# Tuning a minibinder against an Ipomoea triloba myrosinase-binding protein

One methionine stands out at this site on myrosinase-binding protein 2-like isoform X1 from Ipomoea triloba: it offers a binder both a hydrophobic side chain and a stretch of strand backbone for hydrogen bonding. All structures and outcomes here are computed predictions, not measurements.

Target sequence: METKIIDSKIFKIDLMPSHHSDAVWDECDLGEVVGILISYNTSNIASLCFFYAKNNVFQMPTQHGRLEGSSRMILLDYPTEILTSVHGYRNAKNVTSITFVTNKAKYGPFGKVYSNNWSTNDDSFDLQLESKVGLISGFHGTVYNGCIGSIGVYLTLTSTQSQFSSGQVELEYV

Starting 64-residue minibinder: MSLLLFVVLALREIRKQLRKKYKIKKFEPDIEFDFSDEKAEAKVVIEFELENGEVKEKEVTVKA

The two are predicted to dock like this:
């Protein structure tokens, strides 16, 4: 997991290594997440579309990946419902499963079903956020073969954390 | 305005109206998009769960 400082309070976090991709998408500092549209099949997460509001103005959404299979809308109870975790699985090429957790609910898992009765070679990823650290203010990732290849987040620190963020950030990783 | 944004705005309004009548615990929209024949439509099936455990369903079509 890699973290880059974009400015004194905005950090780009990779949830997984990026190997091969057909396209890159990058949504930096678009505001608070209001909703997530997820399309998936039994193998992969096919597409993601994140909805943001900045200064109470809804931002124009962009769909990443191909709309196919089942589609589910996560409609956060903005502004009180806040994302606190993003976790799931990936293989060498694509994100295979994703779950979003908020301070109010768990949404997912979406995508490939993993059984406790057998092991898997798919890698896990997990980001856990403490509410005091900051808020997810954007997502980034890739598309591979029409489906989601990788995913990461942008974290905007709270006002308290932004006072301490000159050259230092402490984040919780898995 | 994009169909995707219309869907989110419509869902927010529907949830607002439902909350005037019900105490909602979960609100789970499923969406099917239709872009055929140069139309842009979304058929939205909303499953919502009340705090008492009762599950209800509402269907809406959103057109761009």
């Amino acid at each position: 997991m890699e973290t880059k400082i974009i400015d004194s309070k905005i950090f780009k976090i990779d949830l997984m290594p990026s190997h091969h991709s057909d396209a890159v998408w990058d949504e930096c500092d678009l505001g608070e997440v209001v909703g997530i549209l997820i399309s998936y099949n039994t193998s992969n997460i096919a597409s993601l579309c994140f909805f943001y509001a900045k200064n109470n103005v809804f931002q124009m959404p962009t769909q990443h990946g191909r709309l196919e299979g089942s589609s589910r809308m996560i409609l956060l109870d903005y502004p009180t419902e806040i994302l606190t975790s993003v976790h799931g699985y990936r293989n060498a090429k694509n994100v295979t499963s994703i779950t979003f957790v908020t301070n109010k609910a768990k949404y997912g898992p979406f995508g490939k079903v993993y059984s406790n009765n057998w092991s898997t070679n798919d890698d896990s990823f997990d980001l856990q956020l403490e509410s005091k650290v900051g808020l997810i203010s954007g997502f980034h990732g890739t598309v591979y073969n029409g489906c989601i290849g990788s995913i990461g987040v942008y974290l905007t620190l709270t006002s308290t954390q932004s006072q301490f963020s000159s050259g230092q950030v402490e984040l919780e990783y898995v | 305005m994009s169909l995707l944004l219309f869907v989110v705005l419509a869902l927010r309004e529907i949830r607002k109206q439902l909350r005037k009548k019900y105490k909602i615990k979960k609100f789970e929209p499923d969406i099917e998009f239709d872009f055929s024949d140069e139309k842009a439509e979304a058929k939205v099936v909303i499953e919502f769960e009340l705090e008492n455990g009762e599950v209800k369903e509402k269907e809406v079509t959103v057109k761009a």

That methionine is target M73. The binder's first helix lies across it and target F51, F58 and L75, and reaches target D77. The binder's first strand runs alongside target S71 to M73. Each step mutates the running best, initially this starting design.

## Step 1: L5Y, V7M

On the binder's helix, L5 rests on target F58 and P61, while V7 grazes target M73. The variant underperforms in silico and is dropped. Y5 adds target Q59 and M60, and M7 reaches target L37, so the contacts do not explain the setback.

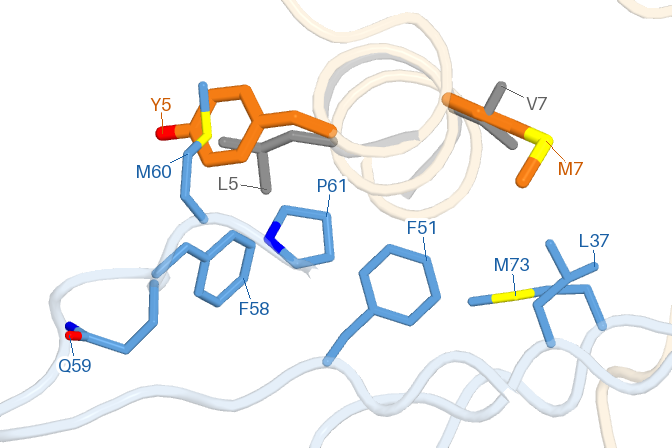
L5Y and V7M near target L37, F58, P61 and M73, with old side chains gray, new ones orange and target residues blue. Throughout, dashed lines are the polar contacts of just the one model drawn; the discussion ignores those that don't recur across predictions.

## Step 2: R12Q, R15E, R19I

Three helix arginines change. R12 lies against target F58 and L75, R15 hydrogen-bonds to the backbone of target L75 and L76, and both R15 and R19 form salt bridges with target D77. This variant is expected to be a much weaker binder, and no reliable pose emerges. Removing both bridges while placing a carboxylate near D77 probably contributes.

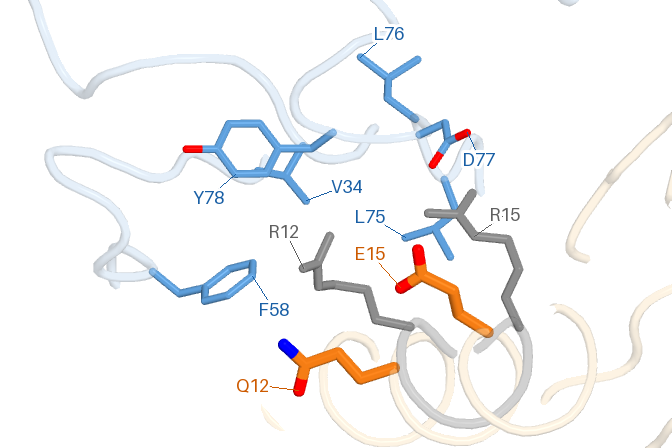
R15E and R12Q laid onto the earlier pose, near target F58, L75 and D77.

## Step 3: L4W, R15K, F33Y

Helix residue L4 touches target F51, R15 grips target L75 to D77, and strand residue F33 covers target L37 and L67. The modelled interface deteriorates sharply. W4 gains target L37 and L67, but Y33 loses L37, K15 only brushes its neighbours, and binder P29 loses its backbone bond to target M73. Lysine may be unable to reproduce the hydrogen bonds of arginine's broad guanidinium group.

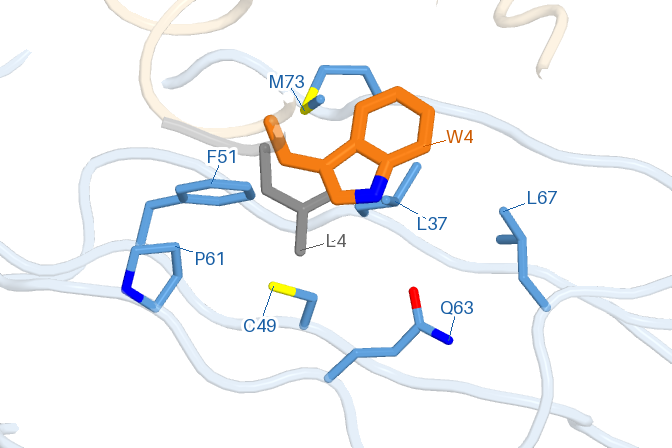
L4W among target L37, F51 and L67.

## Step 4: L4F, L5Y, V8L

Along the helix, L4 meets target F51, L5 meets target F58 and P61, and V8 meets target F51 and M73. The modelled interface improves, making this the running best. F4 now spans target L37, C49, F51, Q63 and L67, Y5 adds target M60, and L8 adds target V34 and F58. Larger side chains likely fill this hydrophobic surface better, though no single mutation can be credited.

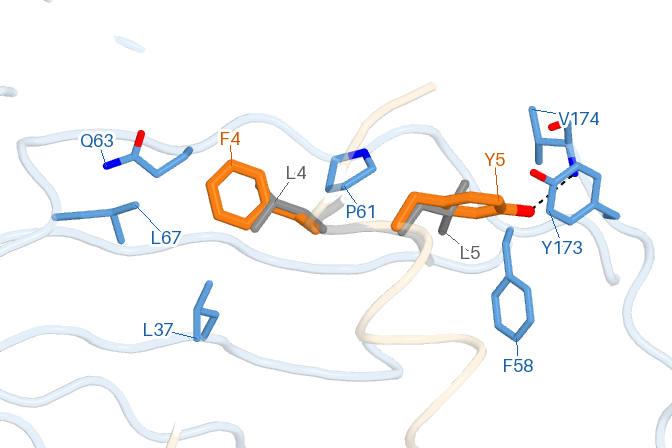
L4F and L5Y beside target L37, F58, P61, Q63 and L67.

## Step 5: M1A, L8W, R12M

The binder's terminal M1 touches target M60, L8 sits among target V34, F51, F58 and M73, and R12 leans on target F58 and L75. The result underperforms badly in silico. W8 adds target L75, but A1 makes little contact, and binder M12 and L9 both lose target F58. The bulky indole may prop the helix away from the surface.

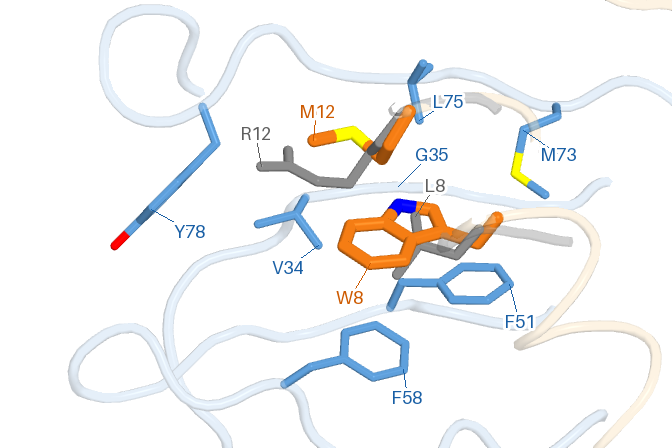
L8W and R12M with target V34, F51, F58 and L75.

## Step 6: F4A, R12E, F27A

F4 fills the patch around target F51, while R12 and strand residue F27 share target L75. A far weaker binder is expected, and the model cannot place it with confidence. The alanines strip away hydrophobic surface, and the glutamate may be repelled by target D77.

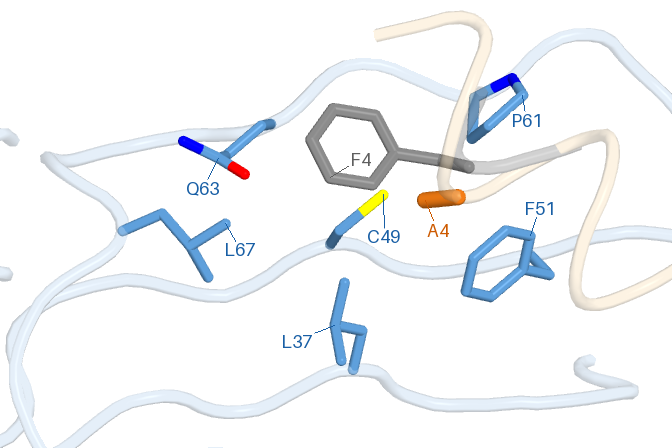
F4A beside target L37, C49, F51 and L67.

## Step 7: Y5F, F27D, I31L

Y5 contacts target F58, M60 and P61, F27 contacts target L75, and strand residue I31 pairs with the backbone of target S71. The modelled interface deteriorates severely. The pose shifts, and none of the new residues holds a steady contact. A charge beside hydrophobic L75 is a plausible cause, although F27D is not tested alone.

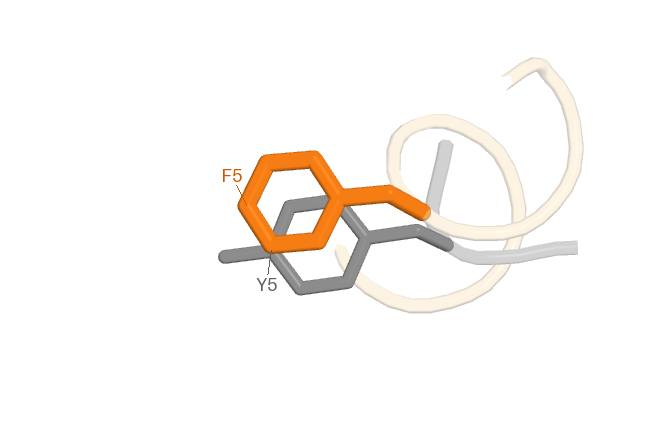
Y5F with the old binder laid onto the new pose, and no target residue close enough to draw.

## Step 8: Y5F, R15M, F33M

Y5 lies on the target's F58 to P61 loop, R15 holds its L75 to D77 segment, and F33 covers its L37 and L67. This combination strongly underperforms in silico. F5 keeps the same partners, but M15 retains only packing against target L75, and M33 moves to target S71 and M73 as binder P29 loses its backbone bond. Lost polar contacts and altered strand pairing may both contribute.

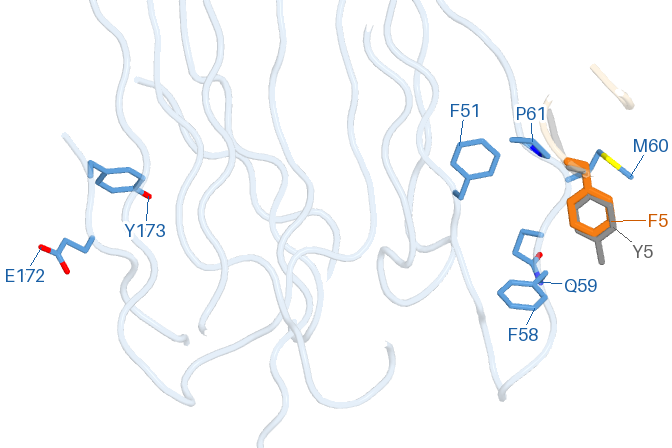
Y5F against target F58, M60 and P61.

## Step 9: R15F, I31F

Phenylalanines replace R15, the partner of target D77, and I31, the backbone partner of target S71. The variant is expected to be a weaker binder. It docks differently, with F15 on target L37, L67, S71 and M73, and F31 on target F51, F58 and P61. The arginine's directional bonds may help set the original orientation.

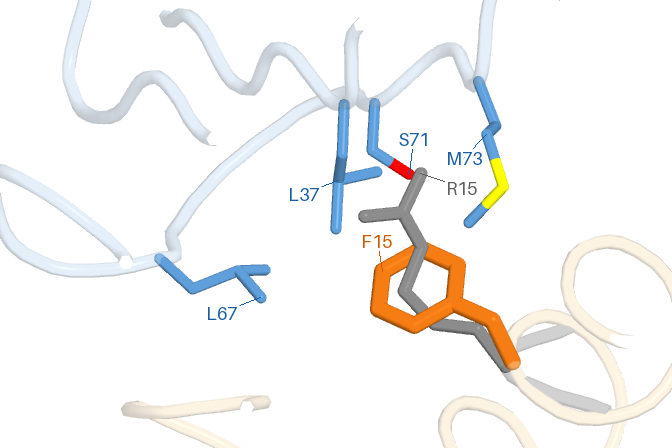
R15F near target L37, L67, S71 and M73, with the old binder laid onto the new pose.

## Step 10: S2N, A40R, I46V

Binder loop residue S2 skims target M60 and P61, while A40 in another loop and I46 in the second strand have no lasting target contact. Performance in silico is essentially unchanged, so the step 4 design stays. N2 settles against both target residues and hydrogen-bonds to the P61 backbone, but such a peripheral bond may gain little over one to water. R40 and V46 remain out of contact.

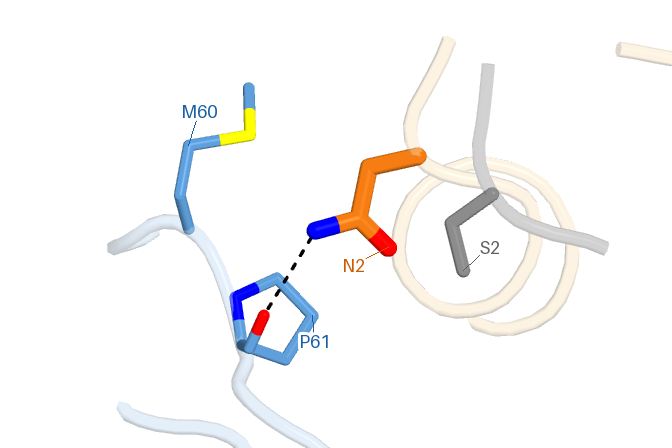
S2N next to target M60 and P61.

## Step 11: F4D, L8F, F35Y

F4 and L8 flank target F51, and binder loop residue F35 touches target L67. The modelled interface deteriorates. D4 keeps only target L37, F8 adds target L75, and Y35 stays on target L67. Binder P29 also loses its backbone bond. Replacing a ring with a charge on a hydrophobic patch probably outweighs any added packing.

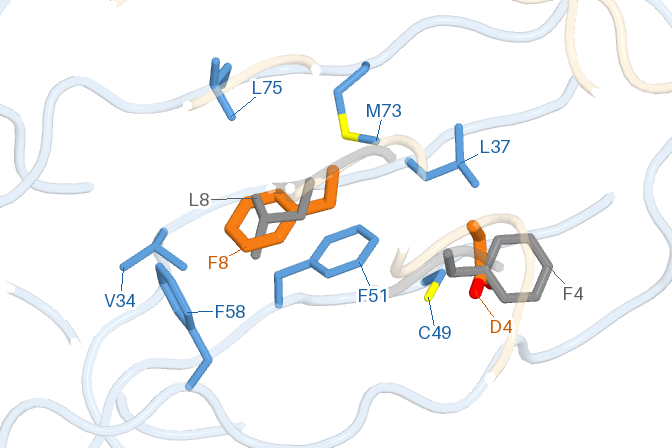
L8F and F4D among target V34, L37, F51 and L75.

## Step 12: L11R, F33V

Helix residue L11 rests on target M73, and F33 on target L37 and L67. This pair underperforms by a wide margin in silico, leaving no dependable pose. Arginine likely suits the nonpolar methionine poorly, and valine may be too short to reach the target's leucines.

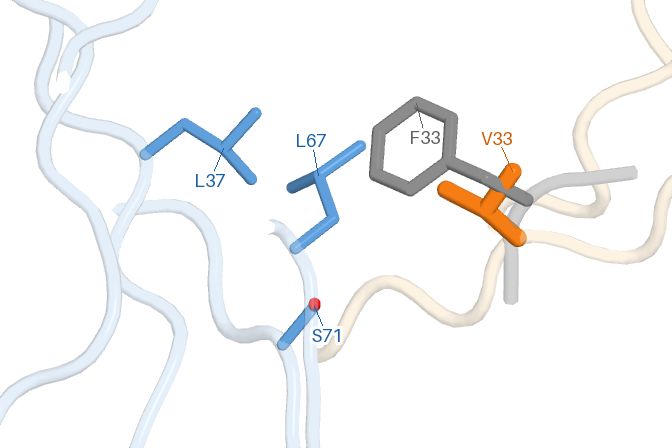
F33V laid onto the earlier pose, near target L37, L67 and S71.

## Step 13: F4W, L8W, P29Y

F4 and L8 cover the surface around target F51, while strand residue P29 pairs with target M73. A weaker binder is expected. W4 keeps the same partners, and Y29 preserves the backbone bond while adding target L75. However, W8 loses target M73, binder Y5 loses target P61, and binder L9 and R12 lose target F58. As in step 5, excess bulk may lift the helix.

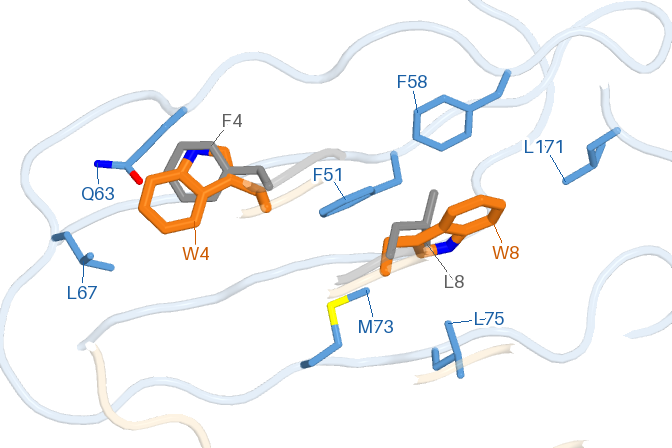
F4W and L8W with target F51, F58, L67 and M73.

## Step 14: F6L, D30S

Helix residue F6 has no stable target contact, and strand residue D30 forms a salt bridge with target R72. The variant outperforms the running best in silico and replaces it. S30 hydrogen-bonds to R72, L6 stays off the interface, and binder R15 gains packing against target D77. An exposed salt bridge may be worth little here, but the contacts do not settle which mutation helps.

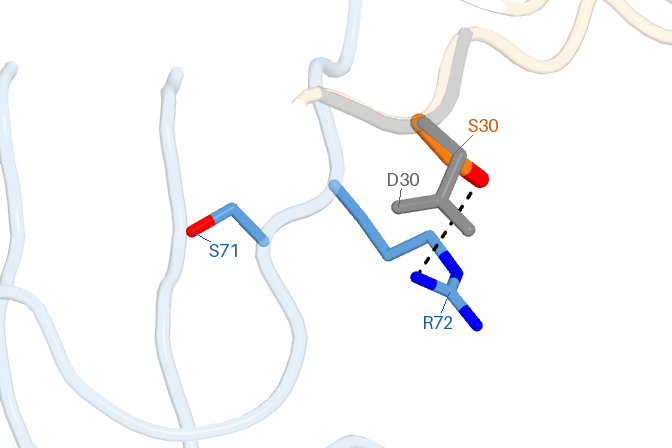
D30S beside target S71 and R72.

## Step 15: L11A, I31K, F35Y

L11 touches target M73, I31 pairs with target S71, and F35 meets target L67. The modelled interface deteriorates greatly, and the binder's placement becomes uncertain. Shrinking L11 while adding a charge at position 31 probably disrupts the hydrophobic cover around M73.

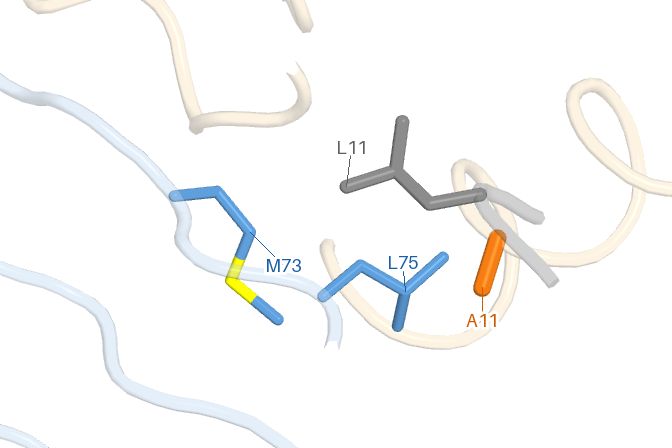
L11A laid onto the earlier pose, near target M73 and L75.

## Step 16: V7M, I14T, N52T

In the running best, helix residues V7 and I14 and loop residue N52 all lack steady target contacts. The variant is expected to be a stronger binder and is carried forward. M7 reaches target L37, binder I31 nestles against target S71, R72 and M73, and neither threonine engages the target. Methionine may extend the hydrophobic face, but V7M also appears in the setback of step 1, so any benefit may depend on context.

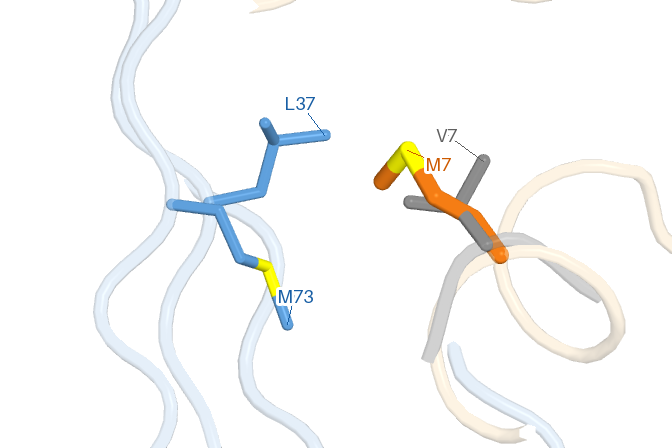
V7M near target L37 and M73.

## Step 17: S2Q, R15Y, R19H

S2 grazes target M60 and P61, while R15 and R19 pair with target D77. The variant underperforms heavily in silico. Q2 makes no steady contact and H19 hardly reaches D77. Y15 hydrogen-bonds to D77 but lacks the arginine's bonds to the target backbone. Losing those and both salt bridges likely outweighs new contacts between binder K26 and target A105 to Y107.

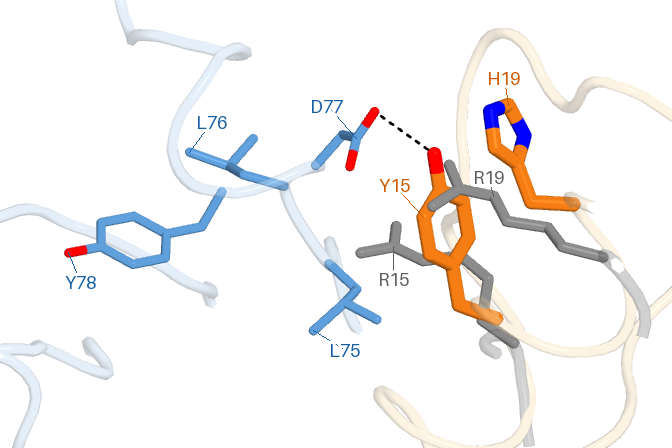
R15Y and R19H beside target L75, L76, D77 and Y78.

## The resulting design

The best design comes from step 16. It carries L4F, L5Y, F6L, V7M, V8L, I14T, D30S and N52T, and is expected to be a much stronger binder than the start, with a confidently modelled interface.

Final sequence: MSLFYLMLLALRETRKQLRKKYKIKKFEPSIEFDFSDEKAEAKVVIEFELETGEVKEKEVTVKA

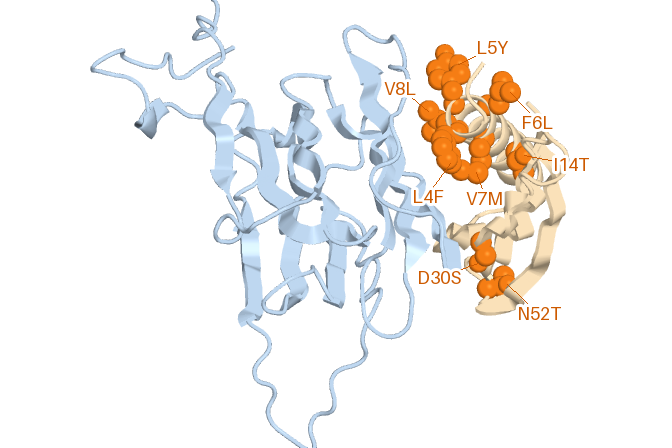
The final complex, with the target pale blue, the binder pale orange and side chains that differ from the start as orange spheres.

## What this target wants from a binder

Because mutations come in groups, preferences at single positions are inferences. The predictions favor a hydrophobic helix face over target L37, F51, F58 and M73: phenylalanine at binder position 4, tyrosine at 5, methionine at 7, and leucines at 8, 9 and 11. They also favor keeping arginines at 12, 15 and 19. Binder R15 engages both target D77 and the adjacent backbone, and every variant that replaces it fares worse.

Along the binder's strand, the predictions favor backbone pairing from positions 29 and 31 to target M73 and S71, flanked by phenylalanines at 27, 33 and 35 that cover target leucines. Position 30 can meet target R72 with a neutral serine. The changes to avoid are charges or much smaller side chains at hydrophobic positions 4, 11, 27, 31 and 33, large rings at position 8, and loss of the helix arginines.